# Side-chain requirements of a minibinder against a Variovorax DUF995 protein

The binding site on this DUF995 domain-containing protein from Variovorax poses a problem of mixed chemistry. Its strands and loops present aromatic and aliphatic side chains alongside arginines, hydroxyl groups and exposed backbone. A binder has to cover the nonpolar surface while compensating the polar groups for the water it displaces.

Target sequence: MQVRIFCSMFFSAMALFPPIAHVTAAEERVYLGKAEIESVLIDKGIESRNRSTGMVSHWIFRPDGRVEFANKSGPGSASGTWVVQTDGLMCVTMLTRTGCRYWFRQGSTLANALGKEPDSPLVAEIAFE

The binder has 63 residues and meets the site with two helices and the long loop between them.

Starting sequence: NELEELKEVALNVYDKASGEGEDDPGHPPSSISEEEQKEELKKYVKELKEYLEKLLKKAKEAQ

The two are predicted to dock like this:
Amino acid sequence: MQVRIFCSMFFSAMALFPPIAHVTAAEERVYLGKAEIESVLIDKGIESRNRSTGMVSHWIFRPDGRVEFANKSGPGSASGTWVVQTDGLMCVTMLTRTGCRYWFRQGSTLANALGKEPDSPLVAEIAFE
Amino acid sequence: NELEELKEVALNVYDKASGEGEDDPGHPPSSISEEEQKEELKKYVKELKEYLEKLLKKAKEAQ
Repeated sequence: MQVRIFCSMFFSAMALFPPIAHVTAAEERVYLGKAEIESVLIDKGIESRNRSTGMVSHWIFRPDGRVEFANKSGPGSASGTWVVQTDGLMCVTMLTRTGCRYWFRQGSTLANALGKEPDSPLVAEIAFE
Repeated sequence: NELEELKEVALNVYDKASGEGEDDPGHPPSSISEEEQKEELKKYVKELKEYLEKLLKKAKEAQ
């Protein structure tokens, strides 16, 4: 007695393939949300190094929405305000300027960029003091 | 018009240190008034002017 099961003719659809899951992720950016940004920044002194110029500044973000800036590569200090949106867009108003950035970790490094894409332009790299 | 030129220089110094002014994708509401922002800018300009004056004096003394 022989049980025959059909079905060799349905193999024509074997061209179904998984998507290529290539990960060149030696250093993937992990963007931070609002709560994470507040947790790591509020009442912490940080040094920010502008990637384009190499100039360094010191920042401290207060829980009441105020922020303090001091140039470390030149003169001047000032106060301003900050907010962060639920999607992690953090905006600073300082000296009649308002600018917004997303913050991310990449390995052990904290940094910020103009957008949330893996290749968004990096603005500054951050160190804690 | 010397004051306006110094304000431009001061903002440029801030922009280069902070990374501000290269791209500004949005303007969220700010809790700080325009008058408060201008006052902070005046103080920043004064600090920059005093710093530059000190550097110039030291440079002349080293000649």

All structures here are generated by modelling, and every effect on binding is predicted from them rather than measured. Each mutant is made from the best design so far, the incumbent, and compared with it.

## I32S and Y44V

As a result of I32S and Y44V, much of the predicted affinity is lost. In the incumbent, binder loop residue I32 rests on target T81 and T93, while Y44 in helix 2 lies against target F69, G76, S77 and L95. The mutant cannot be placed reliably. Both mutations remove nonpolar surface, a plausible cost that cannot be divided between them.

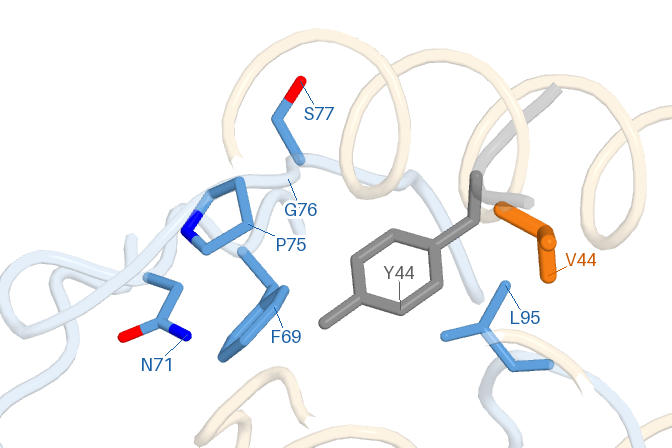
Y44V is overlaid on the incumbent's pose near target F69, G76, S77 and L95, with the old side chain gray, the new one orange and target residues blue. In every panel, a dashed line is a polar contact in that particular model; some don't hold up in repeat predictions, and the text doesn't count them.

## K16L and E47L

The K16L and E47L pair is predicted to be strongly destabilizing for binding. In helix 1, binder K16 touches target T53 and M55 and makes backbone hydrogen bonds to N50 and T53. In helix 2, binder E47 hydrogen-bonds to the backbone of target S77. Leucine has no polar side-chain group to replace glutamate's, but without a dependable model of the mutant the cause remains open.

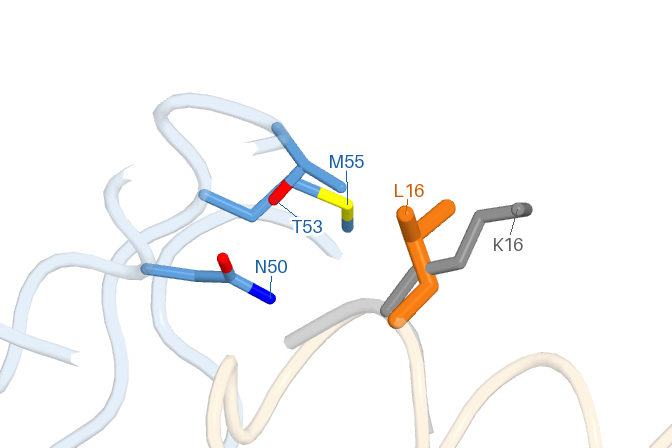
K16L is superimposed on the incumbent's pose beside target N50, T53 and M55.

## D15N and E40R

Compared with the incumbent, the binder carrying D15N and E40R shows a large loss of predicted affinity. Binder D15 in helix 1 forms a salt bridge with target R97, and binder E40 in helix 2 hydrogen-bonds to the backbone of target S79. The new contacts are uncertain. Removing two carboxylates and adding a positive charge probably suits this arginine-bearing site poorly.

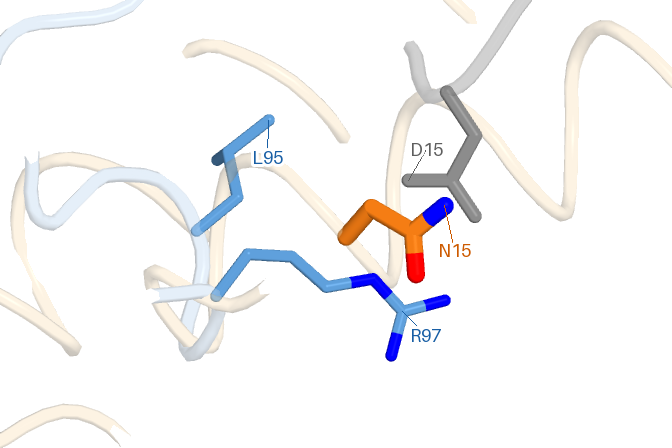
D15N is laid onto the incumbent's pose near target L95 and R97.

## L11E and Y44Q

When L11E and Y44Q enter the binder, predicted affinity falls sharply. Binder L11 in helix 1 lies against target L95 and R97, and binder Y44 meets the same L95 from helix 2. Modelling finds no convincing arrangement for the mutant. Polar replacements would be expected to cover this target leucine less well.

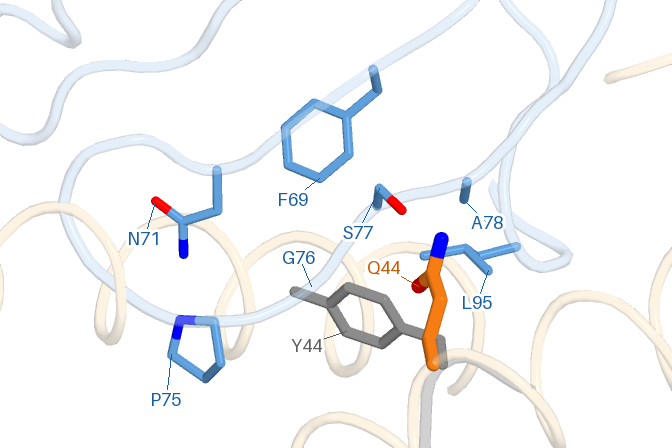
Y44Q is overlaid on the incumbent's pose among target F69, G76, S77 and L95.

## Q37V and Y51F

Against the target, the Q37V and Y51F mutant is predicted to perform far worse than the incumbent. Both positions lie in helix 2, where Q37 contacts target T93 and T96 and Y51 leans on target P75. The mutant's placement is unresolved. Valine is shorter than glutamine and less favorable in a helix, and phenylalanine lacks tyrosine's hydroxyl, but the old contacts do not explain so large a loss.

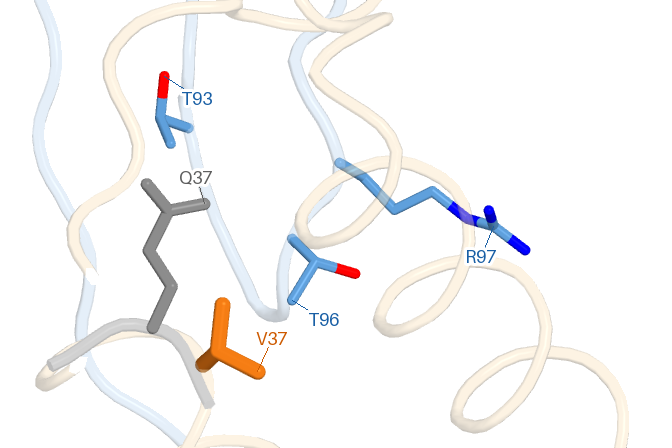
Q37V is superimposed on the incumbent's pose near target T93, T96 and R97.

## A17L and L41I

Following A17L and L41I, the complex shows impaired binding in the prediction. Binder position 17, in helix 1, exchanges its contact with target F69 for M55 and N71. Binder I41, in helix 2, keeps target L95 and adds T96. Although other contacts form along helix 2, binder Y14 loses target W59 and binder K16 loses its backbone hydrogen bonds. The larger residue at 17 may displace helix 1, though L41I could also contribute.

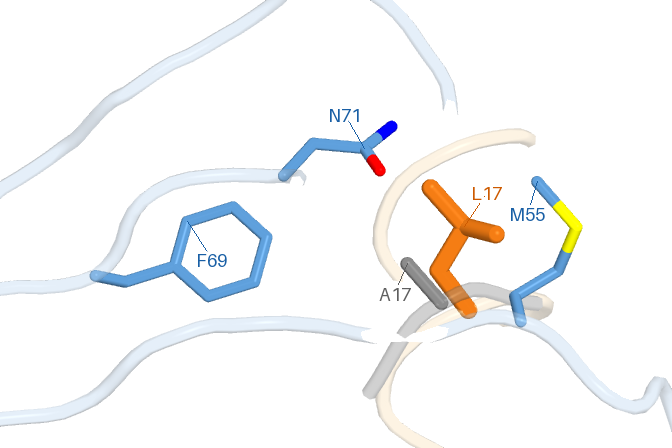
A17L is shown with target M55, F69 and N71.

## A17M

As a result of A17M alone, predicted affinity is lost. Methionine retains alanine's contact with target F69 and reaches M55 and N71 as well. Some contacts appear elsewhere, but binder E20 loses its salt bridge to target R101, and binder Y44 parts from target S77. Accommodating extra bulk here seems to cost more than the added packing returns.

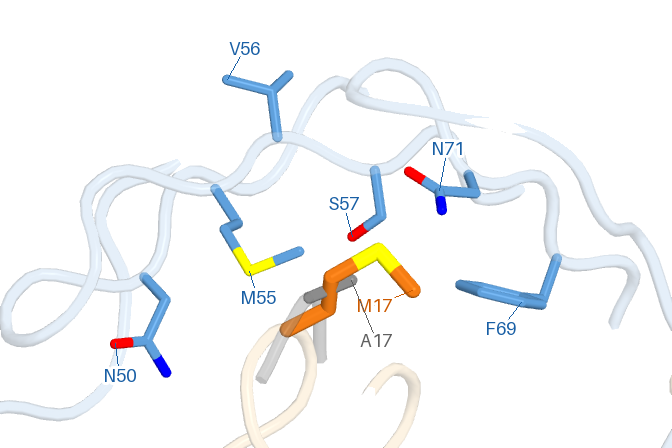
A17M is shown among target M55, S57, F69 and N71.

## E22F and D23P

The loop mutations E22F and D23P are predicted to be severely destabilizing for binding. Binder E22 has no persistent partner and D23 only grazes target L114, so direct contacts offer little explanation, and the mutant yields no trustworthy complex. Proline may restrict the loop's shape, or the lost negative charge may matter.

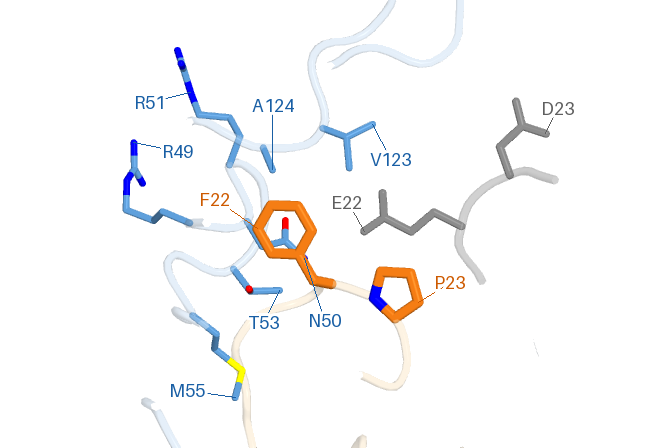
E22F and D23P are laid onto the incumbent's pose with target R49, N50, R51 and V123.

## I32L and Y44V

Compared with the incumbent, the binder carrying I32L and Y44V shows a steep drop in predicted affinity. Leucine preserves the nonpolar character of binder I32, which faces target T81 and T93, whereas valine is unlikely to match the reach of binder Y44 across target F69 and L95. No reliable binding mode emerges. The recurrence of Y44V casts suspicion on it, although it is not isolated.

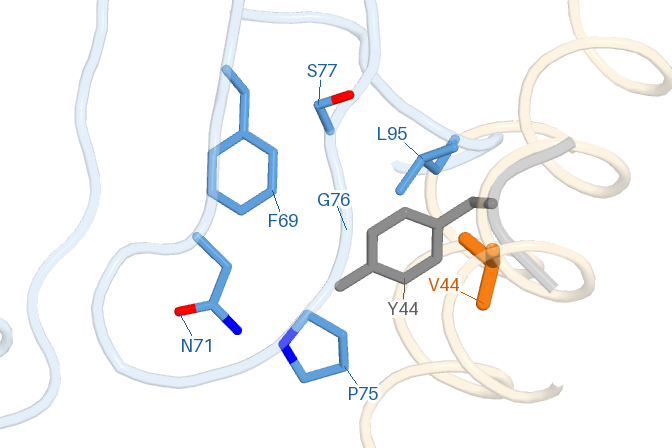
Y44V is overlaid on the incumbent's pose beside target F69, G76, S77 and L95.

## A17M and H27L

When A17M and H27L are introduced together, predicted affinity falls steeply. In the incumbent, A17 touches target F69 and loop residue H27 rests on target T98; the mutant's contacts cannot be assigned. Because A17M alone is less damaging, replacing the histidine appears to add a penalty, at least in this combination.

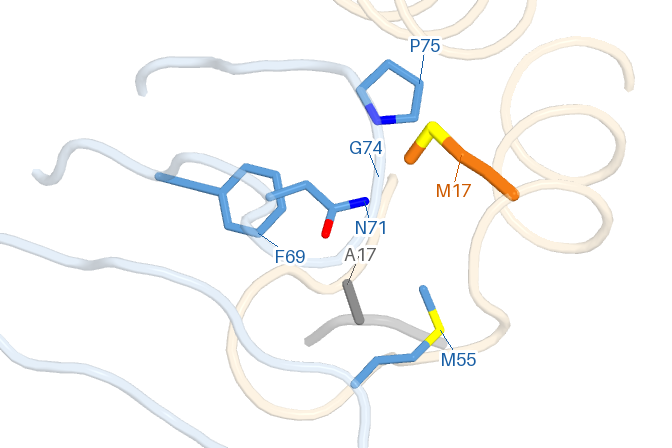
A17M is superimposed on the incumbent's pose near target M55, F69 and N71.

## I32H

The I32H mutant is predicted to perform far worse than the incumbent. Binder I32 sits against target T81 and T93, whose methyl groups offer a small nonpolar patch. With histidine, the binder has no well-defined position. A flat, polar ring presumably fits this patch less well than a branched hydrocarbon.

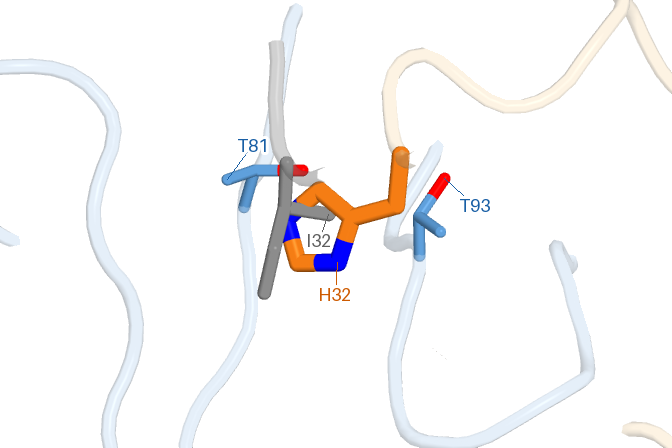
I32H is shown with target T81 and T93.

## E20M and D24H

Following E20M and D24H, the complex shows improved predicted binding. Binder E20 touches target R97, hydrogen-bonds to the G99 backbone and pairs with R101. Methionine gives up these interactions to lie against target W59, V92, G99 and R101. Further along the binder loop, H24 contacts target C100, whereas aspartate only brushes T98 and G99.

Binder G19 also gains a backbone hydrogen bond to target R101, and binder E22 a salt bridge to target R97. Nonpolar burial plausibly outweighs the lost ion pair, but neither mutation can take sole credit. Both are carried forward.

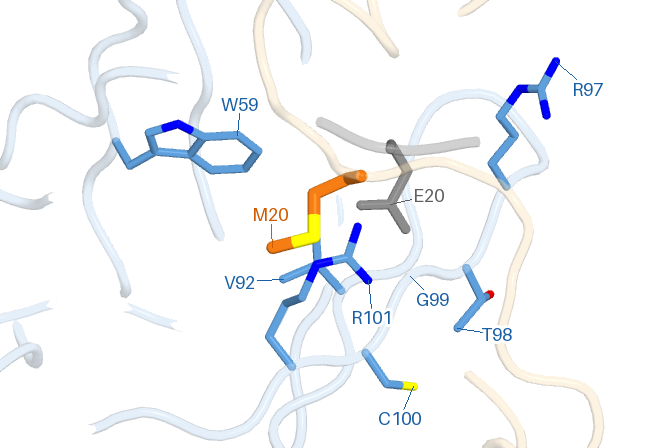
E20M is shown among target W59, V92, R97, G99 and R101.

## S30A

As a result of S30A, a large part of the predicted affinity is lost. Binder loop residue S30 hydrogen-bonds to target T81 and touches T93. Alanine removes only the hydroxyl, yet the binder can no longer be positioned with confidence, which suggests that this hydrogen bond helps fix the loop against the strands.

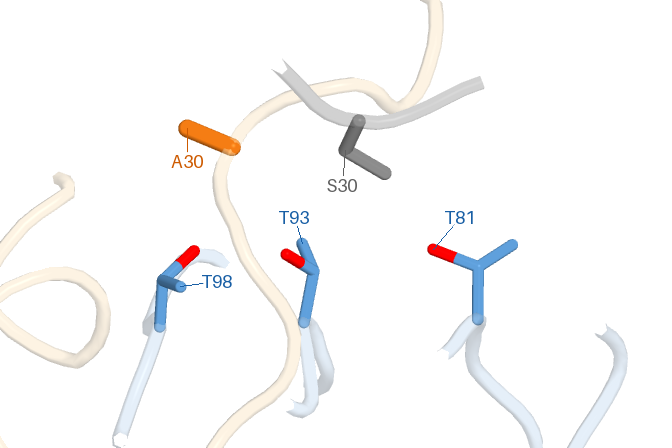
S30A is laid onto the incumbent's pose near target T81, T93 and T98.

## D15M

The D15M mutation is predicted to be strongly destabilizing for binding. Binder D15 lies against target R97 and pairs with its charge. Methionine cannot form that salt bridge, and its own contacts are uncertain. A need for the carboxylate would explain this result and agrees with the mutant containing D15N.

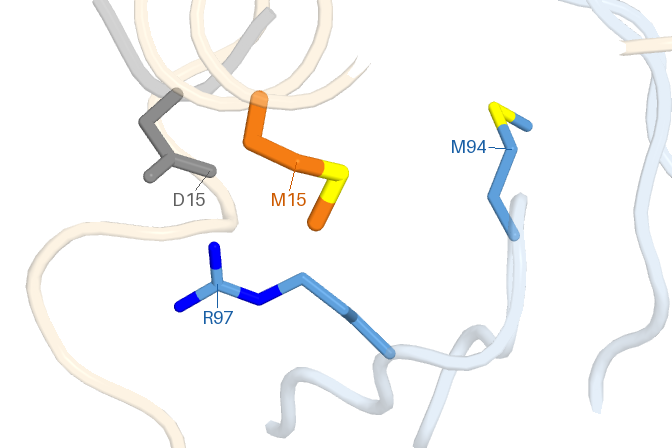
D15M is shown beside target M94 and R97.

## K38Q and L48N

Compared with the incumbent, the binder carrying K38Q and L48N shows a large gain in predicted affinity. In helix 2, Q38 settles against target T96, which lysine scarcely reaches. Binder N48 trades leucine's contact with target P75 for a hydrogen bond to the G76 backbone. Binder L41 also gains target T96, although binder E22 loses its salt bridge to target R97.

An amide seems well matched to the exposed backbone of a glycine-rich loop, and removing a positive charge may help near the target's arginines. The two effects are not separated, and both mutations join the incumbent.

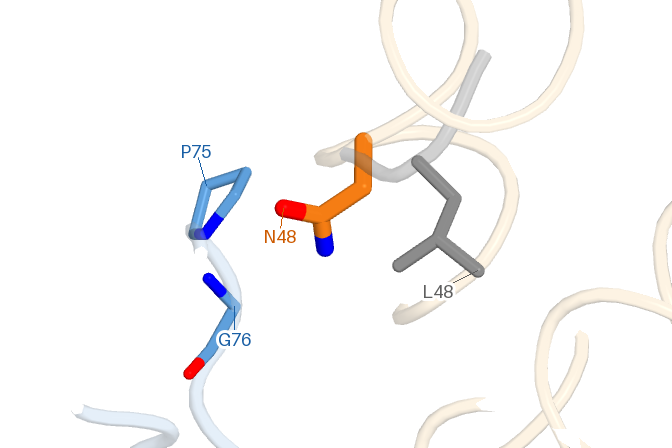
L48N is shown with target P75 and G76.

## E22D

When E22D enters the binder, predicted affinity rises. In the incumbent, E22 only skims target G99. Aspartate lies against target R97, forms a salt bridge with it and hydrogen-bonds to the T98 backbone. Binder D23 and H24 gain backbone-to-backbone hydrogen bonds with target T98, and binder D23 pairs with target R101. Since the charge is unchanged, the shorter side chain probably lets the loop sit closer. E22D is retained.

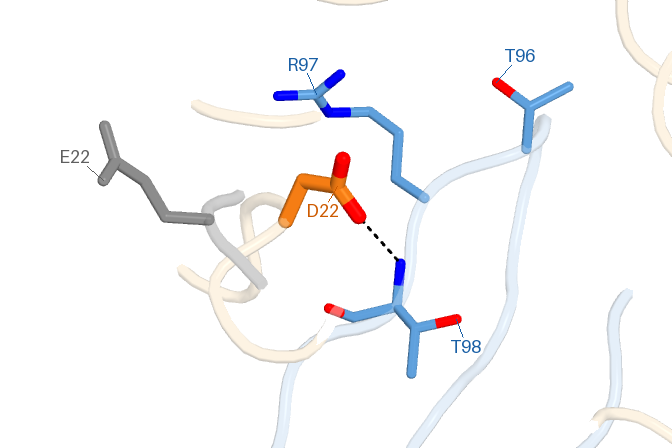
E22D is shown beside target T96, R97 and T98.

## A17M and D22K

The A17M and D22K mutant is predicted to perform far worse than the incumbent. Binder M17 spreads over target M55, V56, S57, F69 and N71 but lacks alanine's backbone hydrogen bond to S57. Binder K22 loses aspartate's interactions with target R97 and T98 and finds no lasting partner. Charge reversal beside an arginine probably compounds the cost of bulk at position 17.

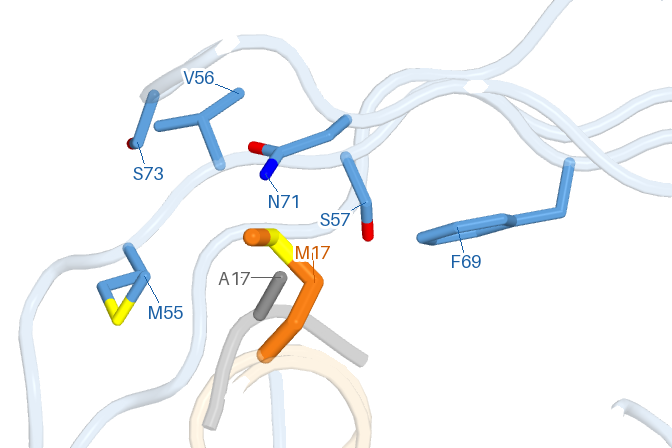
A17M is shown among target M55, V56, S57, F69 and N71.

## M20W

Following M20W, predicted binding is essentially unchanged. Tryptophan keeps methionine's packing against target W59, V92, G99 and R101 and adds M90 and C100. The surrounding contacts shift: binder D22 gains a salt bridge to target R101, while binder D15 loses its own to target R97. Gains and losses appear to cancel, and the incumbent keeps methionine.

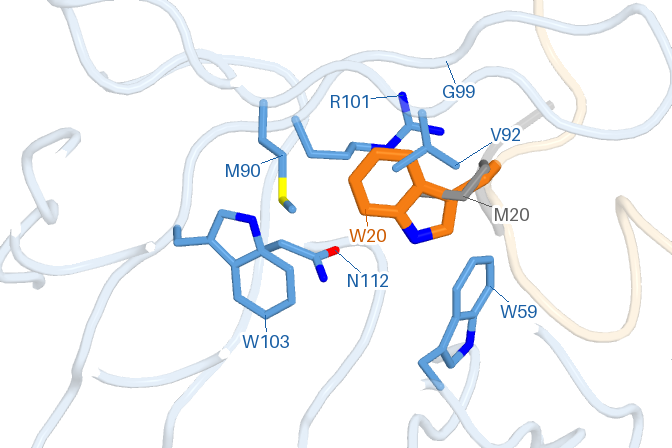
M20W is shown among target W59, M90, V92, G99 and R101.

## The design carrying E20M, E22D, D24H, K38Q and L48N

The best design overall combines these five mutations. It is predicted to bind far better than the starting design, and its interface is modelled with confidence.

Final sequence: NELEELKEVALNVYDKASGMGDDHPGHPPSSISEEEQQEELKKYVKENKEYLEKLLKKAKEAQ

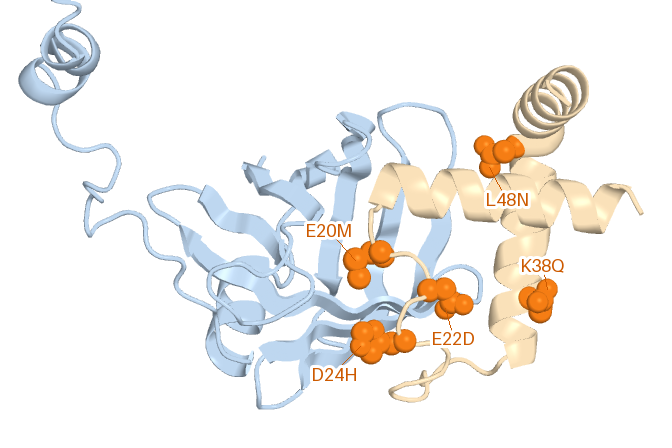
The whole final complex is shown with the target pale blue, the binder pale orange and the side chains that differ from the start as orange spheres.

The predictions favor a nonpolar center in which binder L11, Y14, L41 and Y44 surround target L95, with Y14 also covering target W59 and F69. In the binder loop they favor methionine or tryptophan at 20, against target W59 and V92, and isoleucine at 32 beside a serine hydroxyl at 30, both facing target T81. Target R97 is best served by aspartates at binder positions 15 and 22. On helix 2, glutamine at 38 and asparagine at 48 are favored as a pair, meeting target T96 and the G76 backbone.

The predictions disfavor enlarging binder A17, removing the charge at 15 or the hydroxyl at 30, and placing histidine at 32. On the weaker evidence of paired mutations, they also argue against replacing binder Y44 or H27 and against a positive charge at 22.